# Side-chain swaps in an antibody Fv against a Bacillales DUF2642 protein

The surface this antibody Fv covered on its target, a DUF2642 domain-containing protein from Bacillales, comprised a short helix, neighbouring strands and adjoining loops. It mixed lysines and aspartates with hydrophobic side chains and exposed backbone. All structures and outcomes here were predicted by a structure model, and none was checked by experiment.

Target sequence: MQMQMPQPVFHIDPYVYQTLQTVVGKKLVVDTPRGTVRGLLADVKPDHIVIKAVDSDSTFFIRIQQIIWIMPE

Starting Fv: VH: QVQLQQSGPRLVRPSQTLSLTCAISGDSVTNDDVMWSWIRQSPSRGLEWLGRTQYFYEWLNKYAVSVESRITVNPDTSRNQFTLQLNSVTPEDTALYYCARESSGSGPGFYLDYWGQGTLVTVSS VL: QSALTQPASVSGSPGQSITISCTGTSLDVGNPPVVHWYQQHPDKAPKVLLYEVSKRPSGVSSRFSGSKSGNTASLTISGLQAEDQADYHCQSLWDRSALVFGGGTKLTVL

Computed backbone of the complex, before any changes:
């Protein structure tokens, strides 16, 4: 009896991902279930975004699946 | 009005470092609504974006893959300027070099709304 | 990185309309549309002509217009004039952190 090893599955939102790439370098507001983050969109990866917060030197790594909406400023 | 004034040597020997400066008037290198870029132009490659620096509480840099191992773009806030350093040059780096400001409208993306006057840099023995 | 394809040269007579094309992939030109155009006269730096496909900066004549269909953006110059003789470059949105230019089109006014 041969066991099948599970394979990783990558779930991306291709249109959200594509749209986010067009606004890298811009200031925006990101809404999540836990609140909003305001800052500069520094990078976009298939599964998360990188936000440099406007009011600190803090960096947020926000999972794309946790984004409710984005508002460019 | 925004003006970009370039300076730097026009002749560089192979394997040395190309270094150019872009002085900004009418804007600040720390203006966080724009980005500051270097572009070059040659007959064989046309216009080629090299990289940028952007201020947002800290300096954020991005470089073209073709030069990323050799390039540095450095802001200088005290002089309101930014510099290009390109290491280990070869004759293929001979080009007309421009600095420029990346700006945006209400839509996606950035375009180059102000350009420096250009500096022809020749790499030869 | 994707290359943007432009015709090497285009020519027209004064008063005519001409069109310069810029073709790339959907990531470069497609949806959302992100194409900018620059005019470059001999021995001068490029100057932004159109941004965001069709928007004109202050001081650019309405004879210059832009459009996009599928993966092709178009710059149209109506009422061609001698001073329009220049090189024209298209540029796309920074695909994954970089800007890309077309190869450029030399416009000759006959």
């Amino acid at each position: 009896m041969q066991m099948q090893m599970p394979q990783p599955v990558f779930h991306i939102d291709p249109y959200v991902y594509q749209t986010l790439q067009t606004v890298v370098g811009k200031k925006l507001v990101v809404d999540t279930p836990r609140g909003t983050v305001r800052g500069l969109l520094a990078d976009v990866k298939p599964d998360h975004i990188v936000i440099k917060a406007v009011d600190s030197d803090s960096t947020f790594f926000i999972r794309i699946q946790q984004i409710i909406w984005i508002m460019p400023e | 009005q925004v003006q970009l004034q370039q300076s730097g040597p026009r002749l560089v020997r192979p394997s040395q470092t190309l270094s150019l400066t872009c002085a900004i008037s009418g804007d600040s290198v720390t203006n966080d609504d724009v980005m500051w870029s270097w572009i070059r132009q040659s007959p064989s490659r046309g216009l080629e974006w090299l990289g940028r620096t952007q201020y947002f509480y800290e300096w954020l840099n991005k470089y073209a893959v073709s030069v990323e191992s050799r390039i540095t773009v450095n802001p200088d806030t005290s002089r309101n300027q930014f510099t290009l350093q390109l290491n280990s040059v070869t004759p293929e780096d001979t080009a007309l070099y421009y600095c420029a400001r990346e700006s945006s409208g209400s839509g996606p993306g950035f375009y180059l709304d102000y350009w420096g006057q250009g500096t022809l840099v020749t790499v030869s023995s | 990185q994707s290359a943007l394809t432009q015709p090497a040269s285009v020519s027209g007579s004064p008063g005519q309309s001409i069109t310069i094309s810029c073709t790339g992939t959907s990531l470069d030109v497609g949806n959302p549309p992100v194409v900018h155009w620059y005019q470059q006269h001999p021995d001068k730096a490029p100057k932004v002509l159109l941004y965001e496909v069709s928007k004109r900066p202050s001081g650019v004549s309405s004879r210059f217009s832009g459009s996009k269909s599928g993966n092709t953006a178009s710059l149209t110059i109506s009422g061609l004039q001698a001073e329009d003789q220049a090189d024209y470059h298209c540029q796309s949105l920074w695909d994954r952190s970089a800007l890309v230019f077309g190869g450029g089109t030399k416009l000759t006014v006959l």

Residues are numbered sequentially along each chain, not by an antibody scheme. At the start, heavy-chain Asp32 and Asp33 formed salt bridges with target Lys27. The second heavy-chain binding loop, CDR-H2, lay against the strands, while CDR-H3 and light-chain CDR-L3 met the stretch from target Thr22 to Lys26, where the helix ends. This design was the first lead, and each variant was made from the current lead and compared with it.

## Heavy-chain Phe56 to Leu

Heavy-chain Phe56, in CDR-H2, rested against target Lys27, Gly39, Leu40, Lys52 and Val54. The Leu variant was predicted to bind less avidly than the current lead. It could not be placed reliably on the target, so its contacts were unknown. Leucine is hydrophobic but smaller, and probably could not cover the patch as a flat ring did.

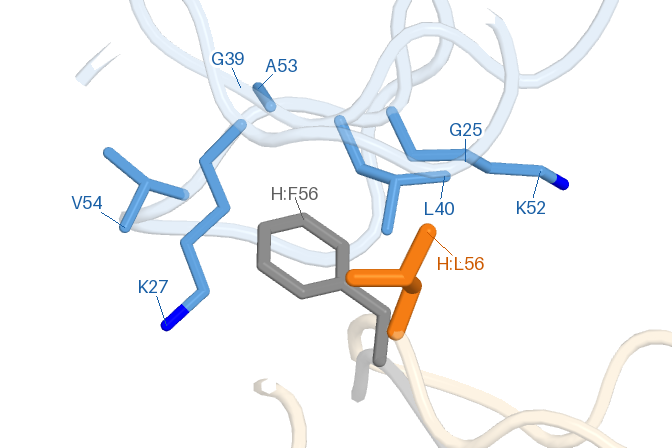
Heavy-chain Phe56 to Leu, laid onto the lead's pose, with the old side chain gray, the new one orange and target residues, including Lys27, Leu40, Lys52 and Val54, blue. In every panel, a dashed line is a polar contact in that particular model; the discussion ignores those that don't recur across predictions.

## Heavy-chain Phe56 to Met

The same ring, which spanned target Leu40 and the two nearby lysines, was swapped for a flexible thioether chain. Taken alone, the Met variant was expected to bind less tightly than the current lead. Its position on the target was also uncertain. Length and hydrophobicity apparently did not make up for the loss of a rigid aromatic face.

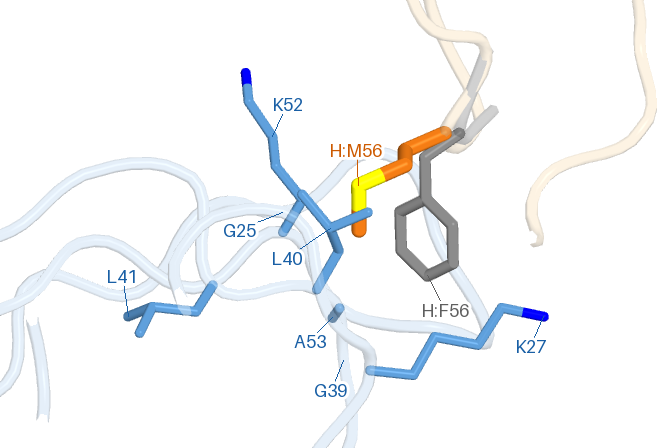
Heavy-chain Phe56 to Met, overlaid on the lead's pose near target Lys27, Gly39, Leu40 and Lys52.

## Light-chain Leu93 to Thr

Light-chain Leu93, in CDR-L3, leaned on target Thr22 in the helix. With Thr there, predicted binding stayed about level with the current lead, which was kept.

The smaller, more polar residue made no consistent contact, and light-chain Trp94 lost its contact with target Val24. Light-chain Arg96 instead settled against that valine and formed a salt bridge with target Asp43, though close to the like charge of target Lys45. These gains and losses may have cancelled.

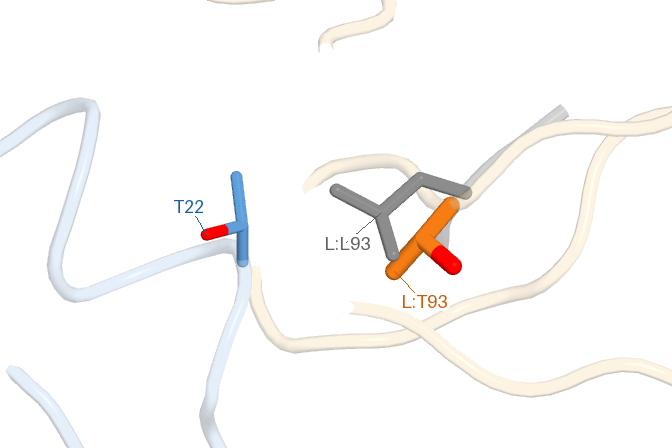
Light-chain Leu93 to Thr beside target Thr22.

## Heavy-chain Phe56 to Val

This swap put a short, branched side chain in place of the ring that reached from target Lys27 to Val54. The Fv with Val56 was a weaker predicted hit than the current lead. No dependable binding arrangement emerged, and valine was plausibly too short to reach across the strands.

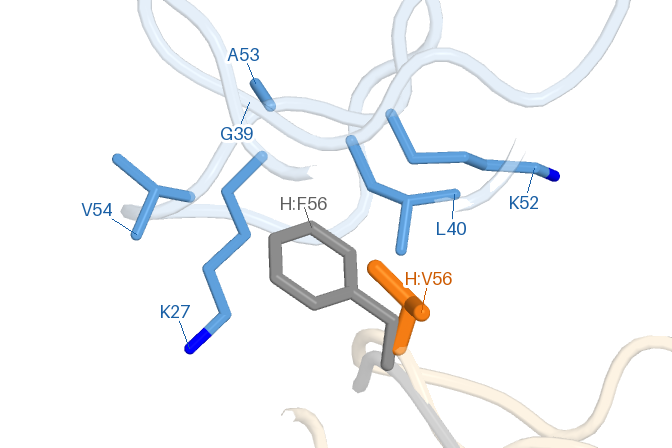
Heavy-chain Phe56 to Val, superposed on the lead's pose, with target Lys27, Leu40, Lys52 and Val54.

## Heavy-chain Gln54 to His

Heavy-chain Gln54, in CDR-H2, hydrogen-bonded to the backbone of target Gly25. The His variant was computed to bind less avidly than the current lead. Its placement was too uncertain for contacts to explain the result. Histidine can form hydrogen bonds, but its rigid ring may have fitted poorly so near the target backbone.

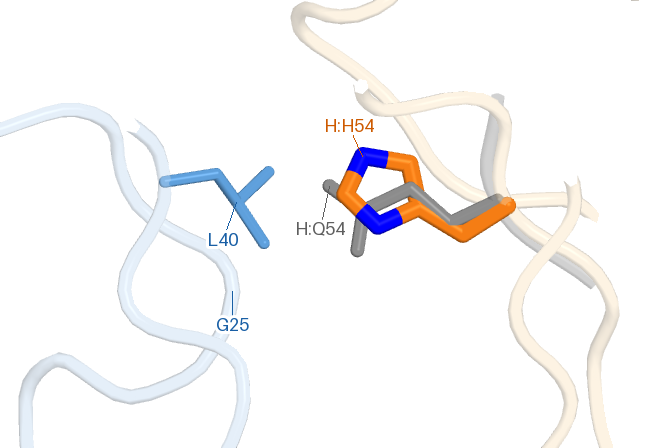
Heavy-chain Gln54 to His, laid onto the lead's pose beside target Gly25 and Leu40.

## Heavy-chain Phe110 to Trp

Heavy-chain Phe110, in CDR-H3, lay over target Gly25 and Lys26. On its own, the swap to Trp gave tighter modelled binding than the current lead, and it was carried forward.

Trp110 kept that packing and added a hydrogen bond to the backbone of target Val24. Heavy-chain Ser104 and the backbone of heavy-chain Gly109 gained hydrogen bonds to target Lys26, and heavy-chain Gln54 came to rest on target Gly25. Light-chain Trp94 lost touch with target Val24. The indole probably suited this site because it can cover the backbone that a glycine leaves exposed while offering an NH donor, which phenylalanine lacks.

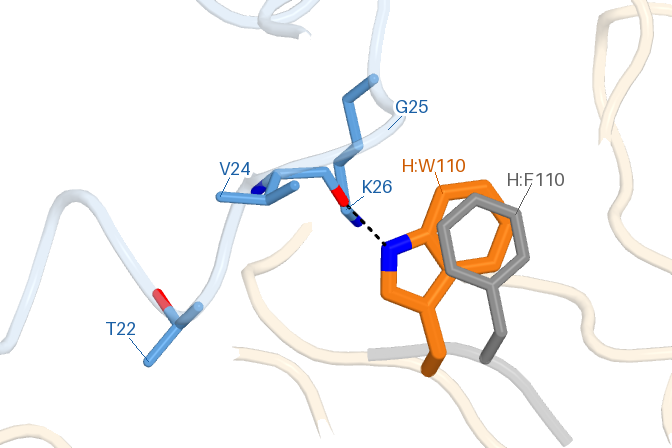
Heavy-chain Phe110 to Trp with target Thr22, Val24, Gly25 and Lys26.

## Heavy-chain Tyr57 to Lys

In the Trp110 lead, heavy-chain Tyr57 of CDR-H2 touched target Val54 and hydrogen-bonded to the backbone of target Asp55. With Lys, predicted binding improved relative to the current lead, and this variant took its place.

Lys57 still lay against target Val54 and now hydrogen-bonded to the backbone of target Ala53, Val54 and Ser56. Heavy-chain Asp32 lost its packing against target Lys27. A flexible chain ending in an ammonium group can serve several carbonyls at once, which likely suited this target loop better than a hydroxyl on a stiff ring.

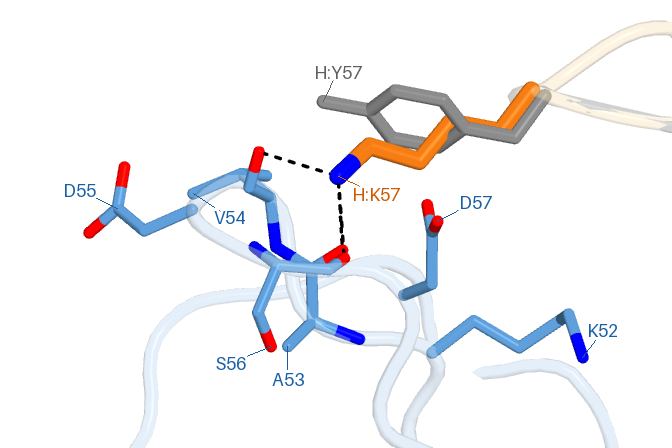
Heavy-chain Tyr57 to Lys beside the target segment from Lys52 to Asp57.

## Heavy-chain Glu58 to Val

Heavy-chain Glu58, also in CDR-H2, lay along target Lys52 and formed a salt bridge with it. The Fv with Val58 came out as a weaker predicted hit than the current lead. Valine made no lasting contact with the target, presumably because it had neither the reach nor the negative charge to engage the lysine.

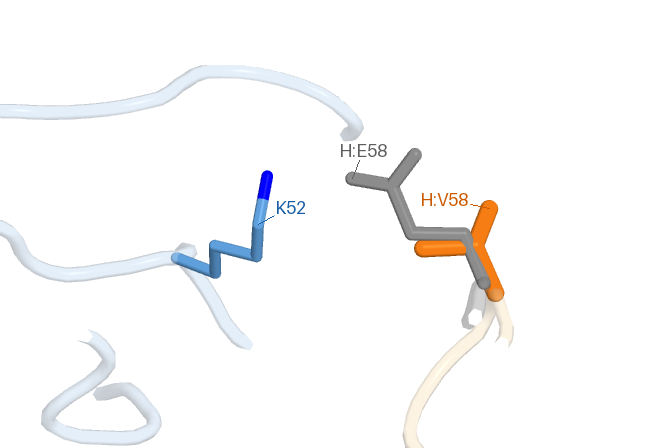
Heavy-chain Glu58 to Val next to target Lys52.

## Heavy-chain Phe56 to Ile

In the lead carrying heavy-chain Trp110 and Lys57, Phe56 sat against target Lys27, Leu40, Lys52 and Val54. The Ile variant was predicted to bind far less avidly than the current lead. It had no trustworthy placement on the target. As with the other aliphatic residues, the likely problem was shape, since a branched chain offers no broad, flat face.

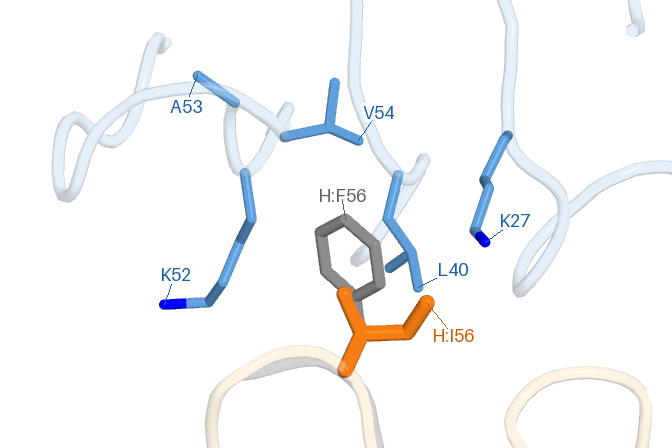
Heavy-chain Phe56 to Ile with target Lys27, Leu40, Lys52 and Val54.

## Heavy-chain Gln54 to Leu

Heavy-chain Gln54 now both touched target Gly25 and hydrogen-bonded to its backbone. Taken alone, the Leu variant was expected to bind about as tightly as the current lead, and it was not adopted.

Leu54 gave up those contacts and met target Leu40 instead, so hydrophobic packing may have paid for the lost bond. This suggested that the trouble with histidine had involved more than a missing hydrogen bond.

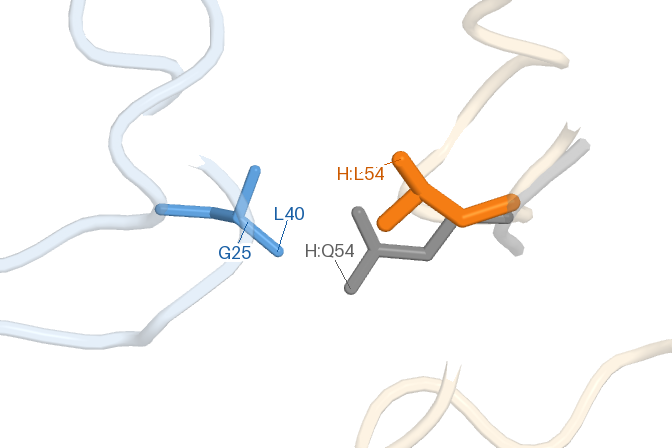
Heavy-chain Gln54 to Leu near target Gly25 and Leu40.

## Heavy-chain Phe56 to Tyr

This swap added a hydroxyl to the ring that covered target Lys27, Leu40, Lys52 and Val54. Relative to the current lead, computed binding was essentially unchanged, and Phe stayed. Tyr56 kept the contacts with the leucine and both lysines, though not the valine. Its hydroxyl gained no hydrogen bond to the target, so the shared aromatic ring seemed to be what mattered.

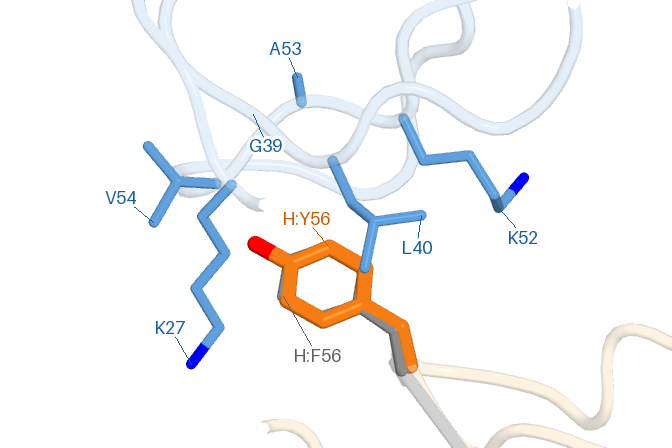
Heavy-chain Phe56 to Tyr among target Lys27, Gly39, Leu40, Lys52 and Val54.

## Heavy-chain Phe56 to Val, alongside Lys57 and Trp110

Valine again replaced the ring over target Leu40 and its neighbours, this time with both retained heavy-chain swaps present. The resulting Fv was a far weaker predicted hit than the current lead and could not be positioned with confidence. The added backbone hydrogen bonds apparently did not make the ring dispensable.

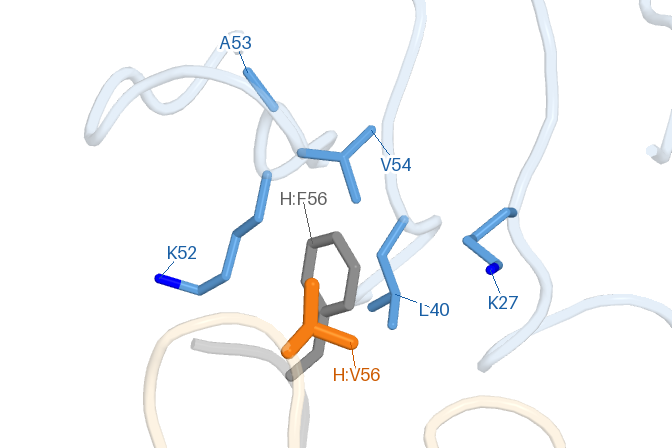
Heavy-chain Phe56 to Val with target Lys27, Leu40, Lys52, Ala53 and Val54.

## Light-chain Arg96 to Gln

Light-chain Arg96, in CDR-L3, only grazed target Tyr17 and Gln21 on the helix. The Gln variant was predicted to bind about as well as the current lead, which stayed in place. Gln96 hydrogen-bonded to target Gln21 through its own backbone. Such a bond needs no particular side chain, so the arginine's charge probably contributed little in this lead.

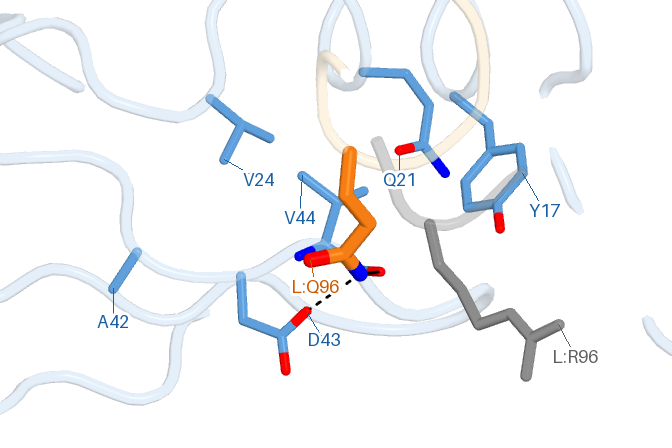
Light-chain Arg96 to Gln near target Tyr17, Gln21, Val24 and Asp43.

## Light-chain Leu93 to Ile

Light-chain Leu93, still resting on target Thr22, was swapped for its isomer. By itself, this gave tighter modelled binding than the current lead, and the Ile variant became the lead.

Ile93 kept the contact with target Thr22, and its backbone gained a hydrogen bond to target Gln18. In CDR-L1, light-chain Ser26 gained packing and a hydrogen bond with target Tyr15, and light-chain Leu27 met target Pro14. Branching nearer the backbone may have seated the light chain better along the helix. Threonine branches there too but had brought no gain in the starting design, so hydrophobic bulk probably also mattered.

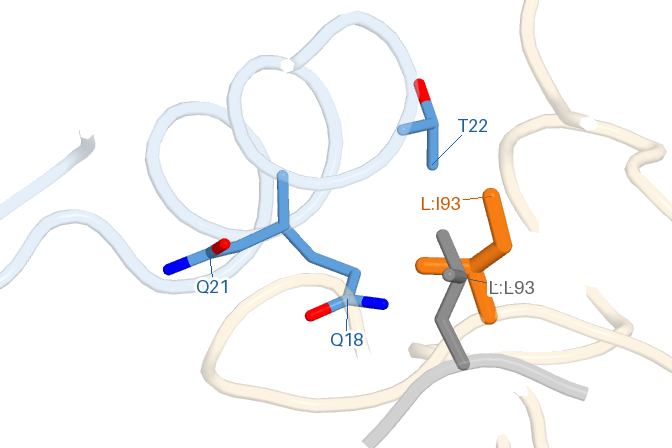
Light-chain Leu93 to Ile with target Gln18, Gln21 and Thr22.

## Heavy-chain Gly109 to Ile

Heavy-chain Gly109, in CDR-H3, used its backbone to hydrogen-bond with target Lys26 and with the backbone of target Thr22. With Ile, predicted binding deteriorated relative to the current lead.

Ile109 kept the bond to target Thr22 and pressed against that residue, while the bond to target Lys26 passed to the backbone of heavy-chain Gly105. However, light-chain Ser26 and Leu27 lost their respective contacts with target Tyr15 and Pro14. The added bulk may have nudged the helix away from the light chain.

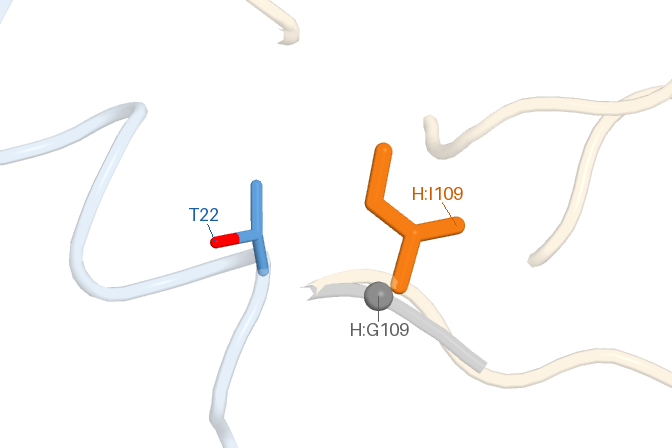
Heavy-chain Gly109 to Ile beside target Thr22.

## Light-chain Ser97 to Asn

Light-chain Ser97, in CDR-L3, touched target Val24, and its backbone hydrogen-bonded to target Gln21. The Fv with Asn97 was a weaker computed hit than the current lead.

Asn97 kept both contacts, but others shifted. Light-chain Ile93 gained packing against target Gln21 and lost its bond to target Gln18. Light-chain Ser26 lost its hydrogen bond to target Tyr15, and light-chain Asp95 its packing against target Tyr17. The larger side chain possibly disturbed the fit along the helix.

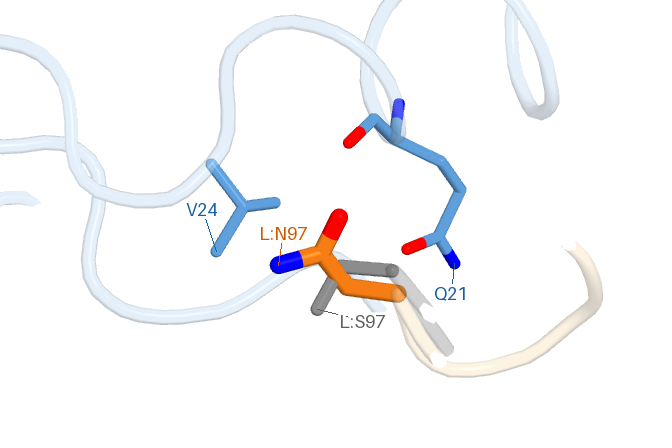
Light-chain Ser97 to Asn with target Gln21 and Val24.

## Heavy-chain Tyr57 to Lys and Phe110 to Trp, with light-chain Leu93 to Ile

The best design of the series carried these three swaps. It was predicted to bind far better than the starting Fv, although its interface was modelled with only moderate confidence.

Final Fv: VH: QVQLQQSGPRLVRPSQTLSLTCAISGDSVTNDDVMWSWIRQSPSRGLEWLGRTQYFKEWLNKYAVSVESRITVNPDTSRNQFTLQLNSVTPEDTALYYCARESSGSGPGWYLDYWGQGTLVTVSS VL: QSALTQPASVSGSPGQSITISCTGTSLDVGNPPVVHWYQQHPDKAPKVLLYEVSKRPSGVSSRFSGSKSGNTASLTISGLQAEDQADYHCQSIWDRSALVFGGGTKLTVL

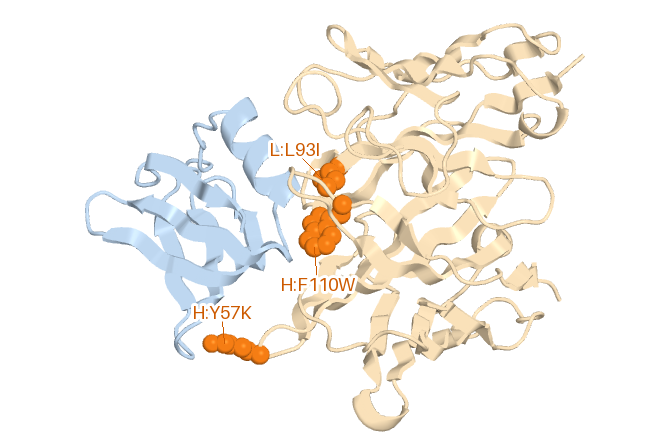
The whole final complex, with the target pale blue, the Fv pale orange and the side chains that differ from the start as orange spheres.

## What this target wants from a binder

On the strands, the predictions favoured an aromatic ring at heavy-chain position 56, either Phe or Tyr, over target Leu40 and the flanking Lys27 and Lys52. Acidic residues complemented those lysines. Heavy-chain Glu58 paired with target Lys52 and was preferred to valine, while heavy-chain Asp32 and Asp33, which were never varied, paired with target Lys27. Heavy-chain position 54 accepted either Gln or Leu.

Where target backbone was exposed, the predictions favoured side chains that could both pack and donate hydrogen bonds. Heavy-chain Trp110 did this around target Val24 to Lys26. Heavy-chain Lys57 did it around target Ala53 to Ser56, and in the final model also formed a salt bridge with target Asp57. Along the helix, the favoured set was Ile at light-chain position 93 with small residues at heavy-chain Gly109 and light-chain Ser97, while light-chain position 96 took Arg or Gln about equally.

The predictions argued against aliphatic residues at heavy-chain position 56, His at heavy-chain position 54 and Val in place of heavy-chain Glu58. They also disfavoured added bulk at heavy-chain position 109 and light-chain position 97, where the larger residues still touched the target but contacts farther along the helix were lost.